User: The target is flagellar assembly factor FliW from Geodermatophilaceae.

Target sequence: MVSLQVRERSAGSTRPGTSSSAAPARTPAEVPAPVGVLALSLTEPLPGFPAHRDYVLVPAEDGGRLFWLQSVAPDGPRFLAVPAAAYFPDYAPTVPGAACRELGVADPREARLFCLVTVPDGDAAAATANLRAPVVVNPATHQARQVVLPDSVHPIRRSLRR

Starting nanobody, numbered sequentially along its chain: QVQLQESGGGLVQAGGSLRLSCAASGRTSNIPLQGWYRQAPGKERELVATIDDDGSKYYADSVRGRFTIARDNAKNTVYLQMNSLNPEDTAVYYCNALRRDRARGRLHVYWGQGTQVTVSS

Backbone model:
């Protein structure tokens, strides 16, 4: 399986923890992903990467459908990510209110959701997205966090193929 | 391939001002993002401000309204004007630049060596 951390050395697991502590507060809205590079501060490190909180979200192609979430550290990890709205128009998870307050999201509809992608063995046709643990981005505050959704209806490995 | 040199740090009394400079040399084309970060003793490095290649700017809430980031493309220099400084602004300030060879390629990350800012009460 080809790792999402192409060309960058990284240790670790991309498997999110399971958490049921959050209550549904509201349905977030998707906004268009920015075209340029967005500096981000993670309010919690990704699992397996405790030393990395400063990232950039950068387009991996011109269409705004594929991004890198890349650490600003030398030799830091990077992860392939997709804007949820570009691939999964019916995906409307409830982001817990505590996470929204943490990220400075006053209106959940202004948050952006990105799903981390796995490309097994470099096979783009087999690529999957983790819809259970989206990365929630507030482009106005430049804060982000991976949020493990409290129920299990959202797949960990959703195919990107139509 | 990009060298970054910070300058302008020092000791200043609370309420005072400093202007940091980050001069870039080497291969300075195609830098979509430049920024300032700071690290206080015993704390993690935090993002302070960024400027992207279209001039859009970001500021952390703790500095918004007091700090201004600006870029002089002719001099390949990014500035951080810091006004109304308080002791909590005491930190080593680092600039960075994120450079691409191509629009879809890997970002190469370059850091300066840091400049100390100390704000006395």
């Amino acid at each position: 399986m080809v790792s999402l951390q192409v060309r960058e050395r990284s240790a670790g697991s991309t498997r999110p923890g399971t958490s049921s502590s959050a209550a549904p507060a509201r349905t977030p809205a998707e906004v268009p992903a920015p075209v340029g590079v967005l500096a981000l501060s993670l309010t919690e490190p990704l699992p397996g990467f405790p030393a990395h909180r400063d990232y950039v979200l950068v387009p991996a192609e011109d269409g705004g459908r594929l991004f890198w979430l890349q650490s600003v550290a030398p030799d830091g990890p990077r992860f392939l990510a997709v804007p949820a709205a570009a691939y999964f128009p019916d995906y409307a998870p409830t982001v817990p209110g505590a996470a929204c307050r943490e990220l400075g999201v006053a209106d959940p509809r202004e948050a952006r959701l990105f799903c981390l992608v796995t490309v097994p063995d470099g096979d783009a046709a087999a690529a999957t997205a983790n819809l259970r643990a989206p990365v929630v981005v507030n482009p106005a505050t430049h804060q982000a966090r991976q949020v493990v959704l409290p129920d299990s209806v959202h797949p960990i490995r959703r195919s990107l193929r139509r | 391939q990009v060298q970054l040199q910070e300058s302008g740090g020092g000791l200043v009394q609370a309420g005072g001002s400093l202007r940091l400079s980050c001069a870039a040399s080497g291969r300075t084309s195609n830098i979509p993002l430049q920024g300032w970060y700071r690290q206080a003793p015993g704390k993690e490095r935090e993002l302070v401000a960024t400027i992207d290649d279209d001039g859009s700017k970001y500021y952390a809430d703790s500095v918004r309204g007091r700090f201004t980031i600006a870029r002089d493309n002719a001099k390949n220099t990014v500035y951080l004007q810091m006004n109304s400084l308080n002791p909590e602004d005491t930190a080593v300030y680092y600039c960075n630049a994120l450079r691409r060879d191509r629009a879809r390629g890997r970002l190469h990350v370059y850091w300066g060596q840091g400049t100390q800012v100390t704000v006395s009460s």

Expert: Every structure and binding outcome here is computed rather than measured.

User: What happens with threonine 50 to tyrosine in CDR2, plus arginine 100 to tryptophan and valine 109 to phenylalanine in CDR3?

Expert: This is expected to be a far weaker binder, so the start remains the working design. Originally, Thr50 grazes target Ala39, Arg100 hydrogen-bonds to the backbone of target Pro59, and Val109 rests against target Val72. The variant cannot be placed reliably. The aromatic rings may crowd the interface, but no single edit can be blamed.

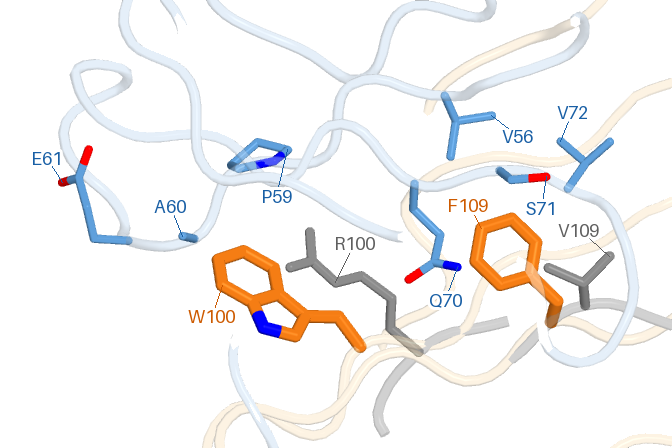
Valine 109 to phenylalanine and arginine 100 to tryptophan, with old side chains gray, new ones orange and target residues, including Pro59 and Val72, blue. Here and below, any dashes link polar atoms that lie close in one sampled model; some don't hold up in repeat predictions, and the text doesn't count them.

User: What about leucine 107 to proline in CDR3?

Expert: It gives a far better predicted binder, which becomes the working design. Leu107 touches target Val58 and hydrogen-bonds through its backbone to Gln70. Pro107 instead lies against target Trp68 and Gln70, with a backbone hydrogen bond to Arg78. Binder Arg100 and Arg106 also gain contact with target Val58 and Trp68, respectively. Proline restricts the backbone and may hold the loop in a shape that suits this surface.

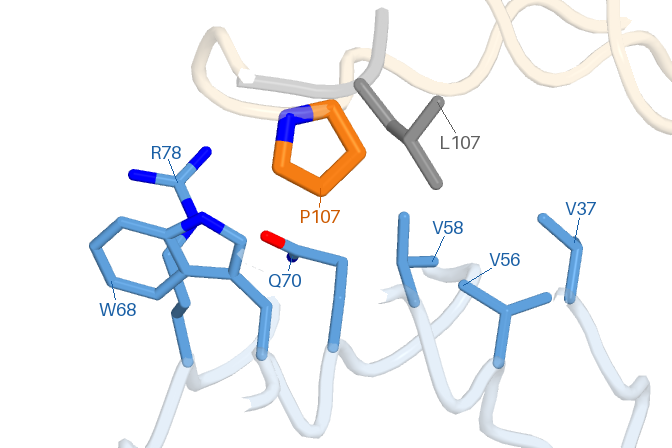
Leucine 107 to proline, beside target Val58, Trp68, Gln70 and Arg78.

User: And proline 32 to threonine in CDR1, tyrosine 58 to valine in CDR2 and glycine 105 to tyrosine in CDR3?

Expert: Together they make a much poorer predicted binder and are dropped. Thr32 only brushes target Val37, where proline sits snugly, and binder Val58 loses tyrosine's hydrogen bond to the target Thr141 backbone. Tyr105 reaches target Ala60 through Asp62 and adds hydrogen bonds, but the binder moves and its Arg104 loses a salt bridge to target Asp62. The edits' effects cannot be separated.

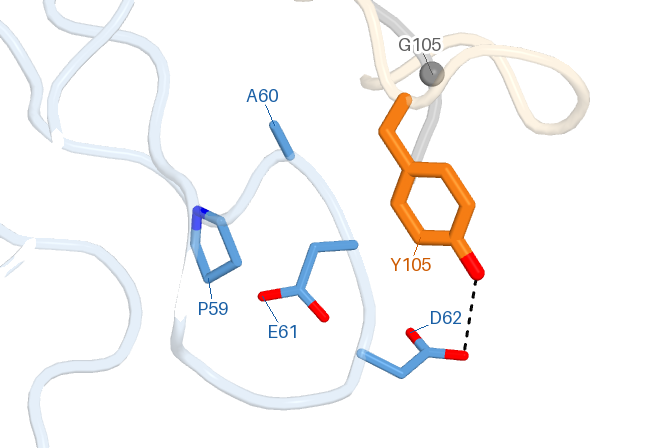
Glycine 105 to tyrosine, near target Ala60, Glu61 and Asp62.

User: How does arginine 106 to tyrosine in CDR3 fare?

Expert: The result is expected to be a stronger binder, and the edit is kept. Both side chains lie against target Trp68 and Arg78, but arginine puts its positive charge beside that of Arg78. Tyrosine probably helps by removing this repulsion while preserving the packing. Backbone hydrogen bonds also form from binder Gly105 and Pro107 to target Trp68 and Gln70, although binder Arg104 loses its salt bridge.

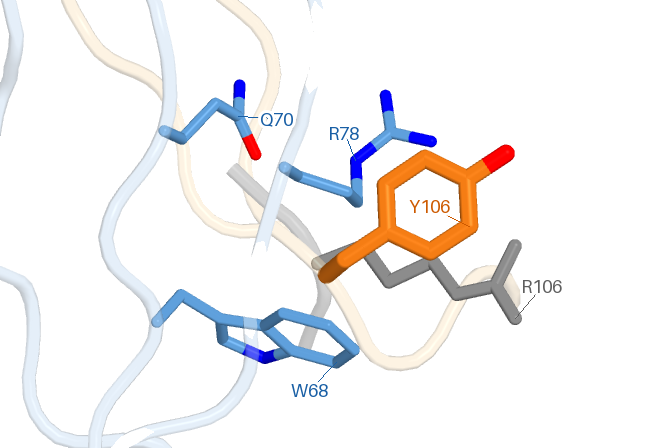
Arginine 106 to tyrosine, beside target Trp68 and Arg78.

User: What does tyrosine 58 to serine do in CDR2?

Expert: It makes a poorer predicted binder, so tyrosine stays. Binder Tyr58 leans on target Thr141 and His142 and hydrogen-bonds to the Thr141 backbone. Serine retains only the His142 contact, and the binder settles differently. Although it also has a hydroxyl, serine is probably too short to reach the same partner.

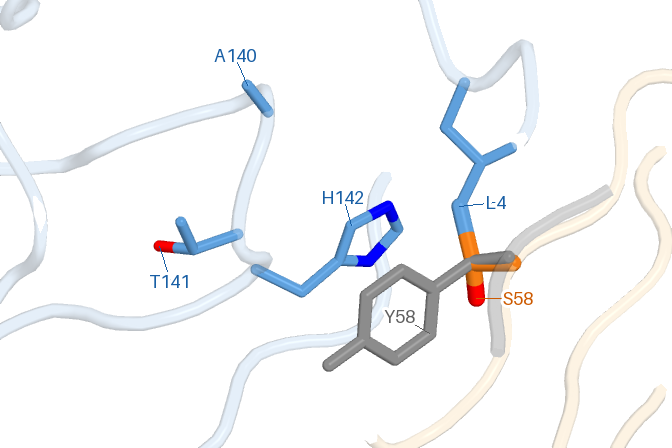
Tyrosine 58 to serine, near target Thr141 and His142.

User: And arginine 104 to lysine in CDR3?

Expert: Predicted binding is about the same, and the working design keeps arginine. Neither side chain holds a lasting contact with the target, so exchanging these positive residues has little to alter.

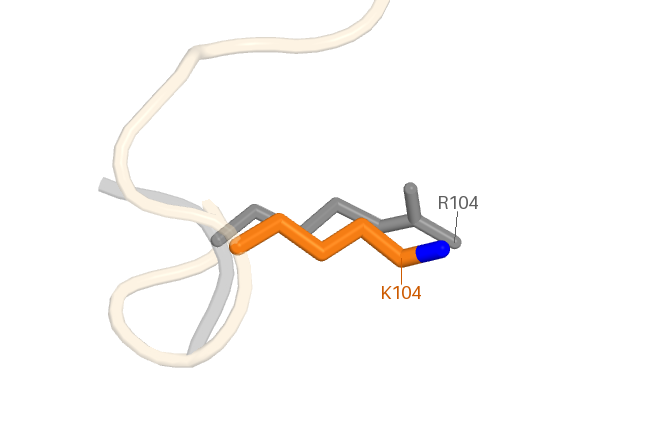
Arginine 104 to lysine, with no target residue close enough to show.

User: What if a step combines threonine 50 to glutamate and tyrosine 58 to glutamate in CDR2 with arginine 100 to isoleucine in CDR3?

Expert: That is a far poorer predicted binder and is set aside. The edits remove Thr50, which skims target Ala39 and His142, along with the binder Tyr58 and Arg100 side chains that hydrogen-bond to the target backbone. No dependable placement emerges, so the new contacts are unknown. Losing those bonds and burying negative charges are both plausible costs.

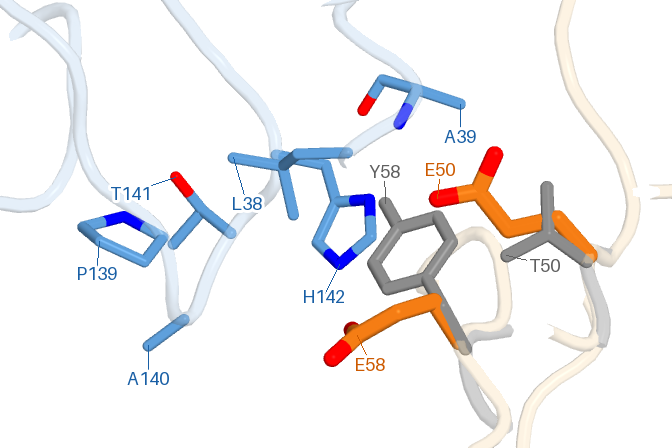
Tyrosine 58 to glutamate and threonine 50 to glutamate, overlaid on the earlier design's pose near target Ala39, Thr141 and His142.

User: How about proline 32 to tryptophan in CDR1?

Expert: A weaker binder is expected, so proline stays. Pro32 touches target Val37, while tryptophan extends to target Val58 and Pro59 as well. The binder repositions: its Arg100 trades the hydrogen bond to target Pro59 for a salt bridge with Asp62, its Leu98 and Pro107 part from target Val58 and Trp68, and its Arg104 nears the like-charged target Arg78. The larger ring seems to gain contact at the expense of CDR3's fit.

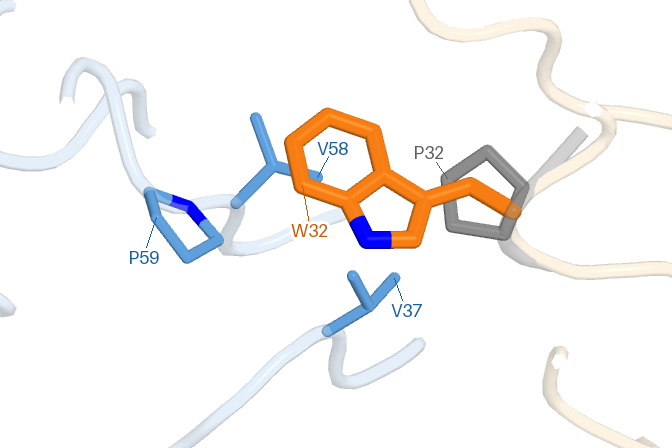
Proline 32 to tryptophan, beside target Val37, Val58 and Pro59.

User: What comes of tyrosine 106 to aspartate in CDR3?

Expert: It is a comparable predicted binder and is not adopted. Aspartate forms a salt bridge with target Arg78 but gives up tyrosine's contact with target Trp68, and the backbone hydrogen bonds of binder Gly105 and Pro107 disappear. The gains and losses may roughly cancel.

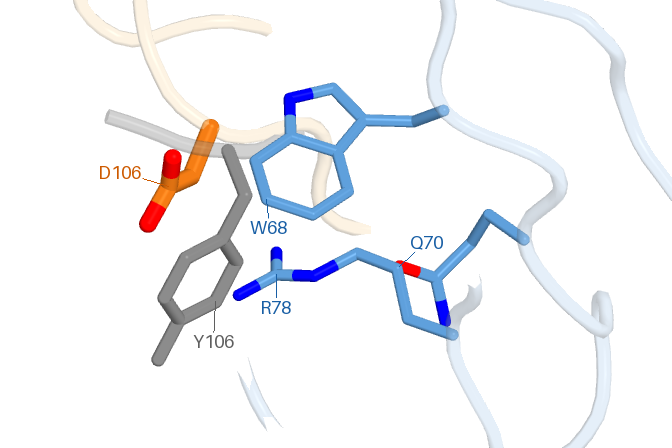
Tyrosine 106 to aspartate, near target Trp68 and Arg78.

User: And valine 109 to isoleucine in CDR3?

Expert: Expected binding hardly changes, so valine remains. Both branched, nonpolar side chains sit against target Val72, and isoleucine's extra carbon appears to add little.

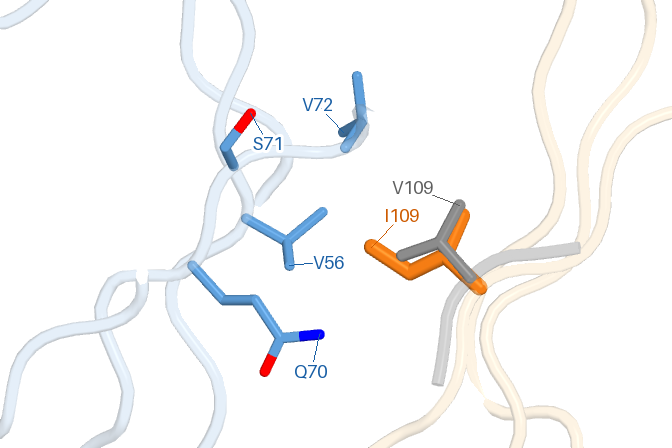
Valine 109 to isoleucine, near target Val56, Gln70 and Val72.

User: What about arginine 102 to glutamate in CDR3?

Expert: Predicted binding stays level, and the edit is left out. Neither residue engages the target consistently in this design, which probably explains why reversing the charge is tolerated.

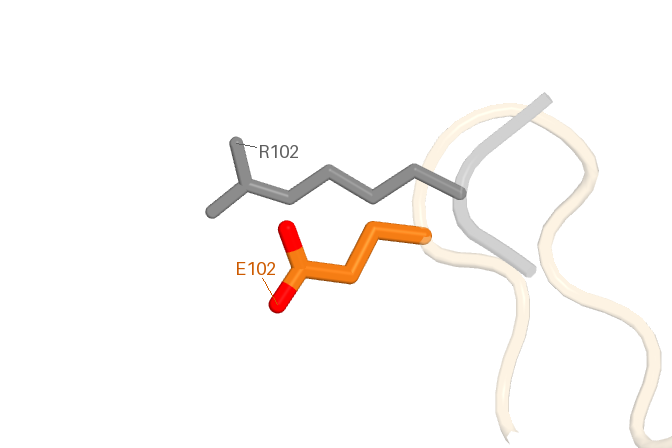
Arginine 102 to glutamate, with no target residue near enough to draw.

User: What happens with leucine 33 to glycine in CDR1, plus leucine 98 to isoleucine and proline 107 to glycine in CDR3?

Expert: This is expected to be a much weaker binder, and the working design stands. Leu33 covers target Val37 and Ala39, whereas glycine scarcely reaches Val37. Ile98 keeps target Val56 but exchanges Val58 for Val37. Gly107 retains the backbone hydrogen bond to target Gln70 but loses proline's contact with target Val58 and Trp68, and the binder sits differently. Lost nonpolar packing and looser loops are likely causes, though no edit is isolated.

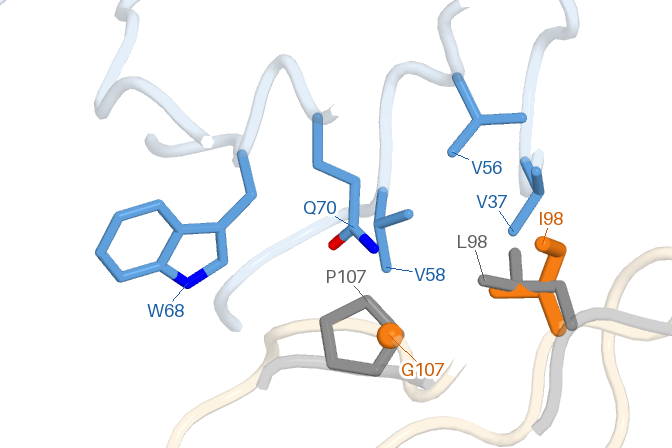
Leucine 98 to isoleucine and proline 107 to glycine, near target Val56, Val58 and Trp68.

User: How does tyrosine 106 to tryptophan in CDR3 compare?

Expert: It is an equally good predicted binder, more or less, and tyrosine is retained. The larger ring meets the same target residues, Trp68 and Arg78, without finding another partner.

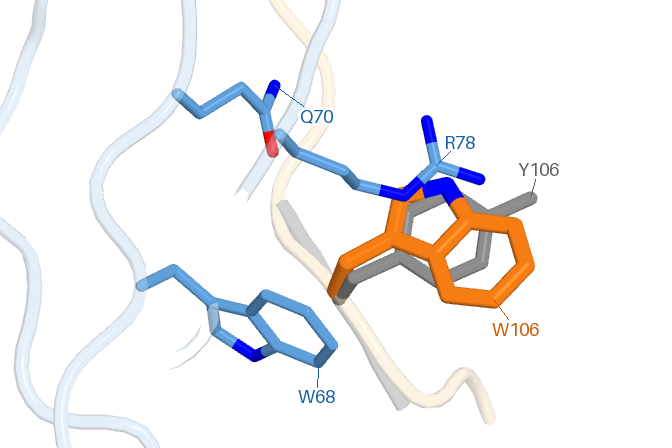
Tyrosine 106 to tryptophan, beside target Trp68 and Arg78.

User: And a step with leucine 98 to valine, arginine 100 to tyrosine and arginine 104 to lysine, all in CDR3?

Expert: This is a better predicted binder, and all three edits enter the working design. Val98 keeps target Val56 but releases Val58. Tyr100 keeps arginine's contact with target Val58, drops the hydrogen bond to Pro59, and settles against Ala60 and Trp68, hydrogen-bonding to the latter. Binder Leu33, Asp52 and Arg102 gain contacts too. Lys104 remains unengaged and made little difference alone, so the gain probably comes from position 98, position 100 or both.

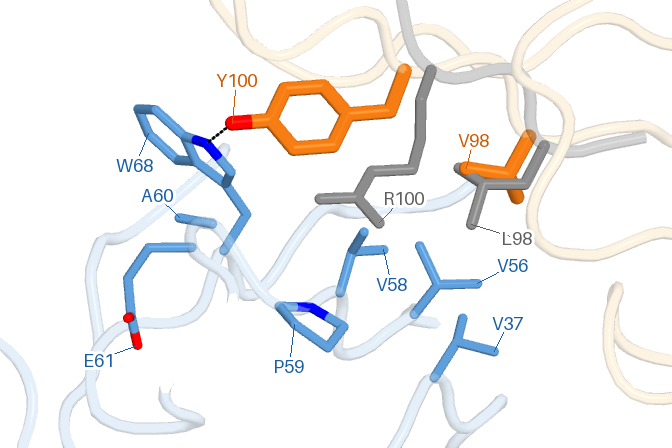
Arginine 100 to tyrosine and leucine 98 to valine, near target Val56, Val58, Ala60 and Trp68.

User: What about tyrosine 106 to phenylalanine in CDR3?

Expert: Predicted binding is essentially unchanged, so tyrosine stays. Either ring rests against target Trp68 and Arg78, suggesting that the hydroxyl contributes little.

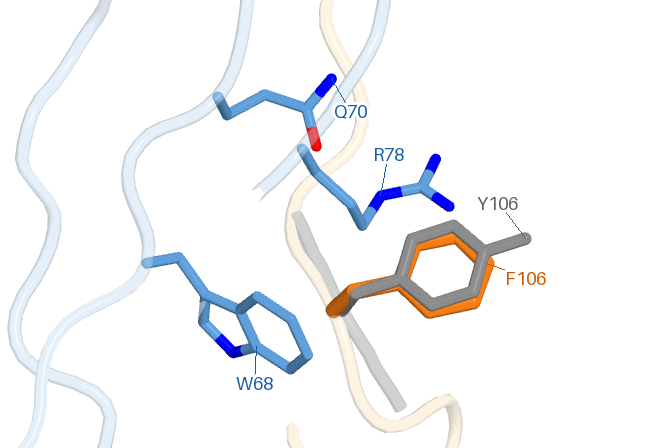
Tyrosine 106 to phenylalanine, beside target Trp68 and Arg78.

User: Which design comes out best overall?

Expert: The working design, which carries leucine 98 to valine, arginine 100 to tyrosine, arginine 104 to lysine, arginine 106 to tyrosine and leucine 107 to proline. It is expected to be a far stronger binder than the start, and its interface is predicted with confidence.

Its sequence: QVQLQESGGGLVQAGGSLRLSCAASGRTSNIPLQGWYRQAPGKERELVATIDDDGSKYYADSVRGRFTIARDNAKNTVYLQMNSLNPEDTAVYYCNAVRYDRAKGYPHVYWGQGTQVTVSS

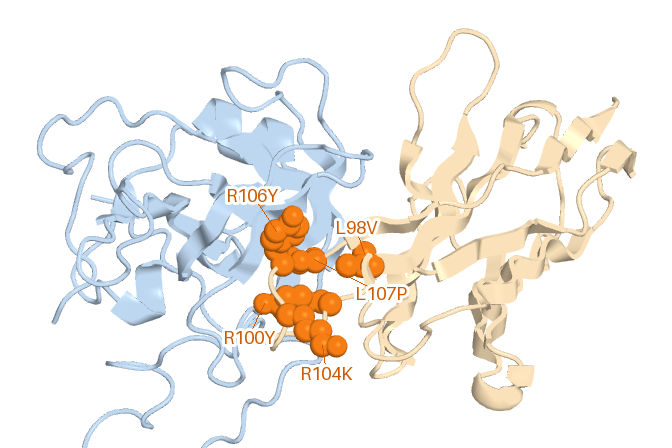
The whole complex, with the target pale blue, the binder pale orange and side chains that differ from the start as orange spheres.

User: What does this target want from a binder?

Expert: The predictions favor a CDR3 fitted to the largely nonpolar strand surface around target Val56, Val58 and Trp68. Proline at binder position 107 gives the clearest gain. Position 106 does better without a positive charge beside target Arg78, with tyrosine, phenylalanine, tryptophan and aspartate faring similarly. Binder Tyr100 and Val98 are favored in combination, and either valine or isoleucine at 109 suits target Val72. Binder positions 102 and 104 tolerate the edits tried.

Outside CDR3, the predictions favor tyrosine at binder position 58, long enough to reach the target Thr141 backbone, and compact proline at 32. Binder Leu33 covers target Val37, Ala39 and Val56, though its replacement appears only alongside other edits. The framework also makes modelled contacts that no step tests, including binder Glu44 with target Arg53 and binder Trp111 with target Val72.

The predictions argue against arginine at binder position 106, a short side chain at 58 and a bulky ring at 32. Less certainly, they disfavor stripping packing residues down to glycine or adding several large or charged side chains to the interface at once.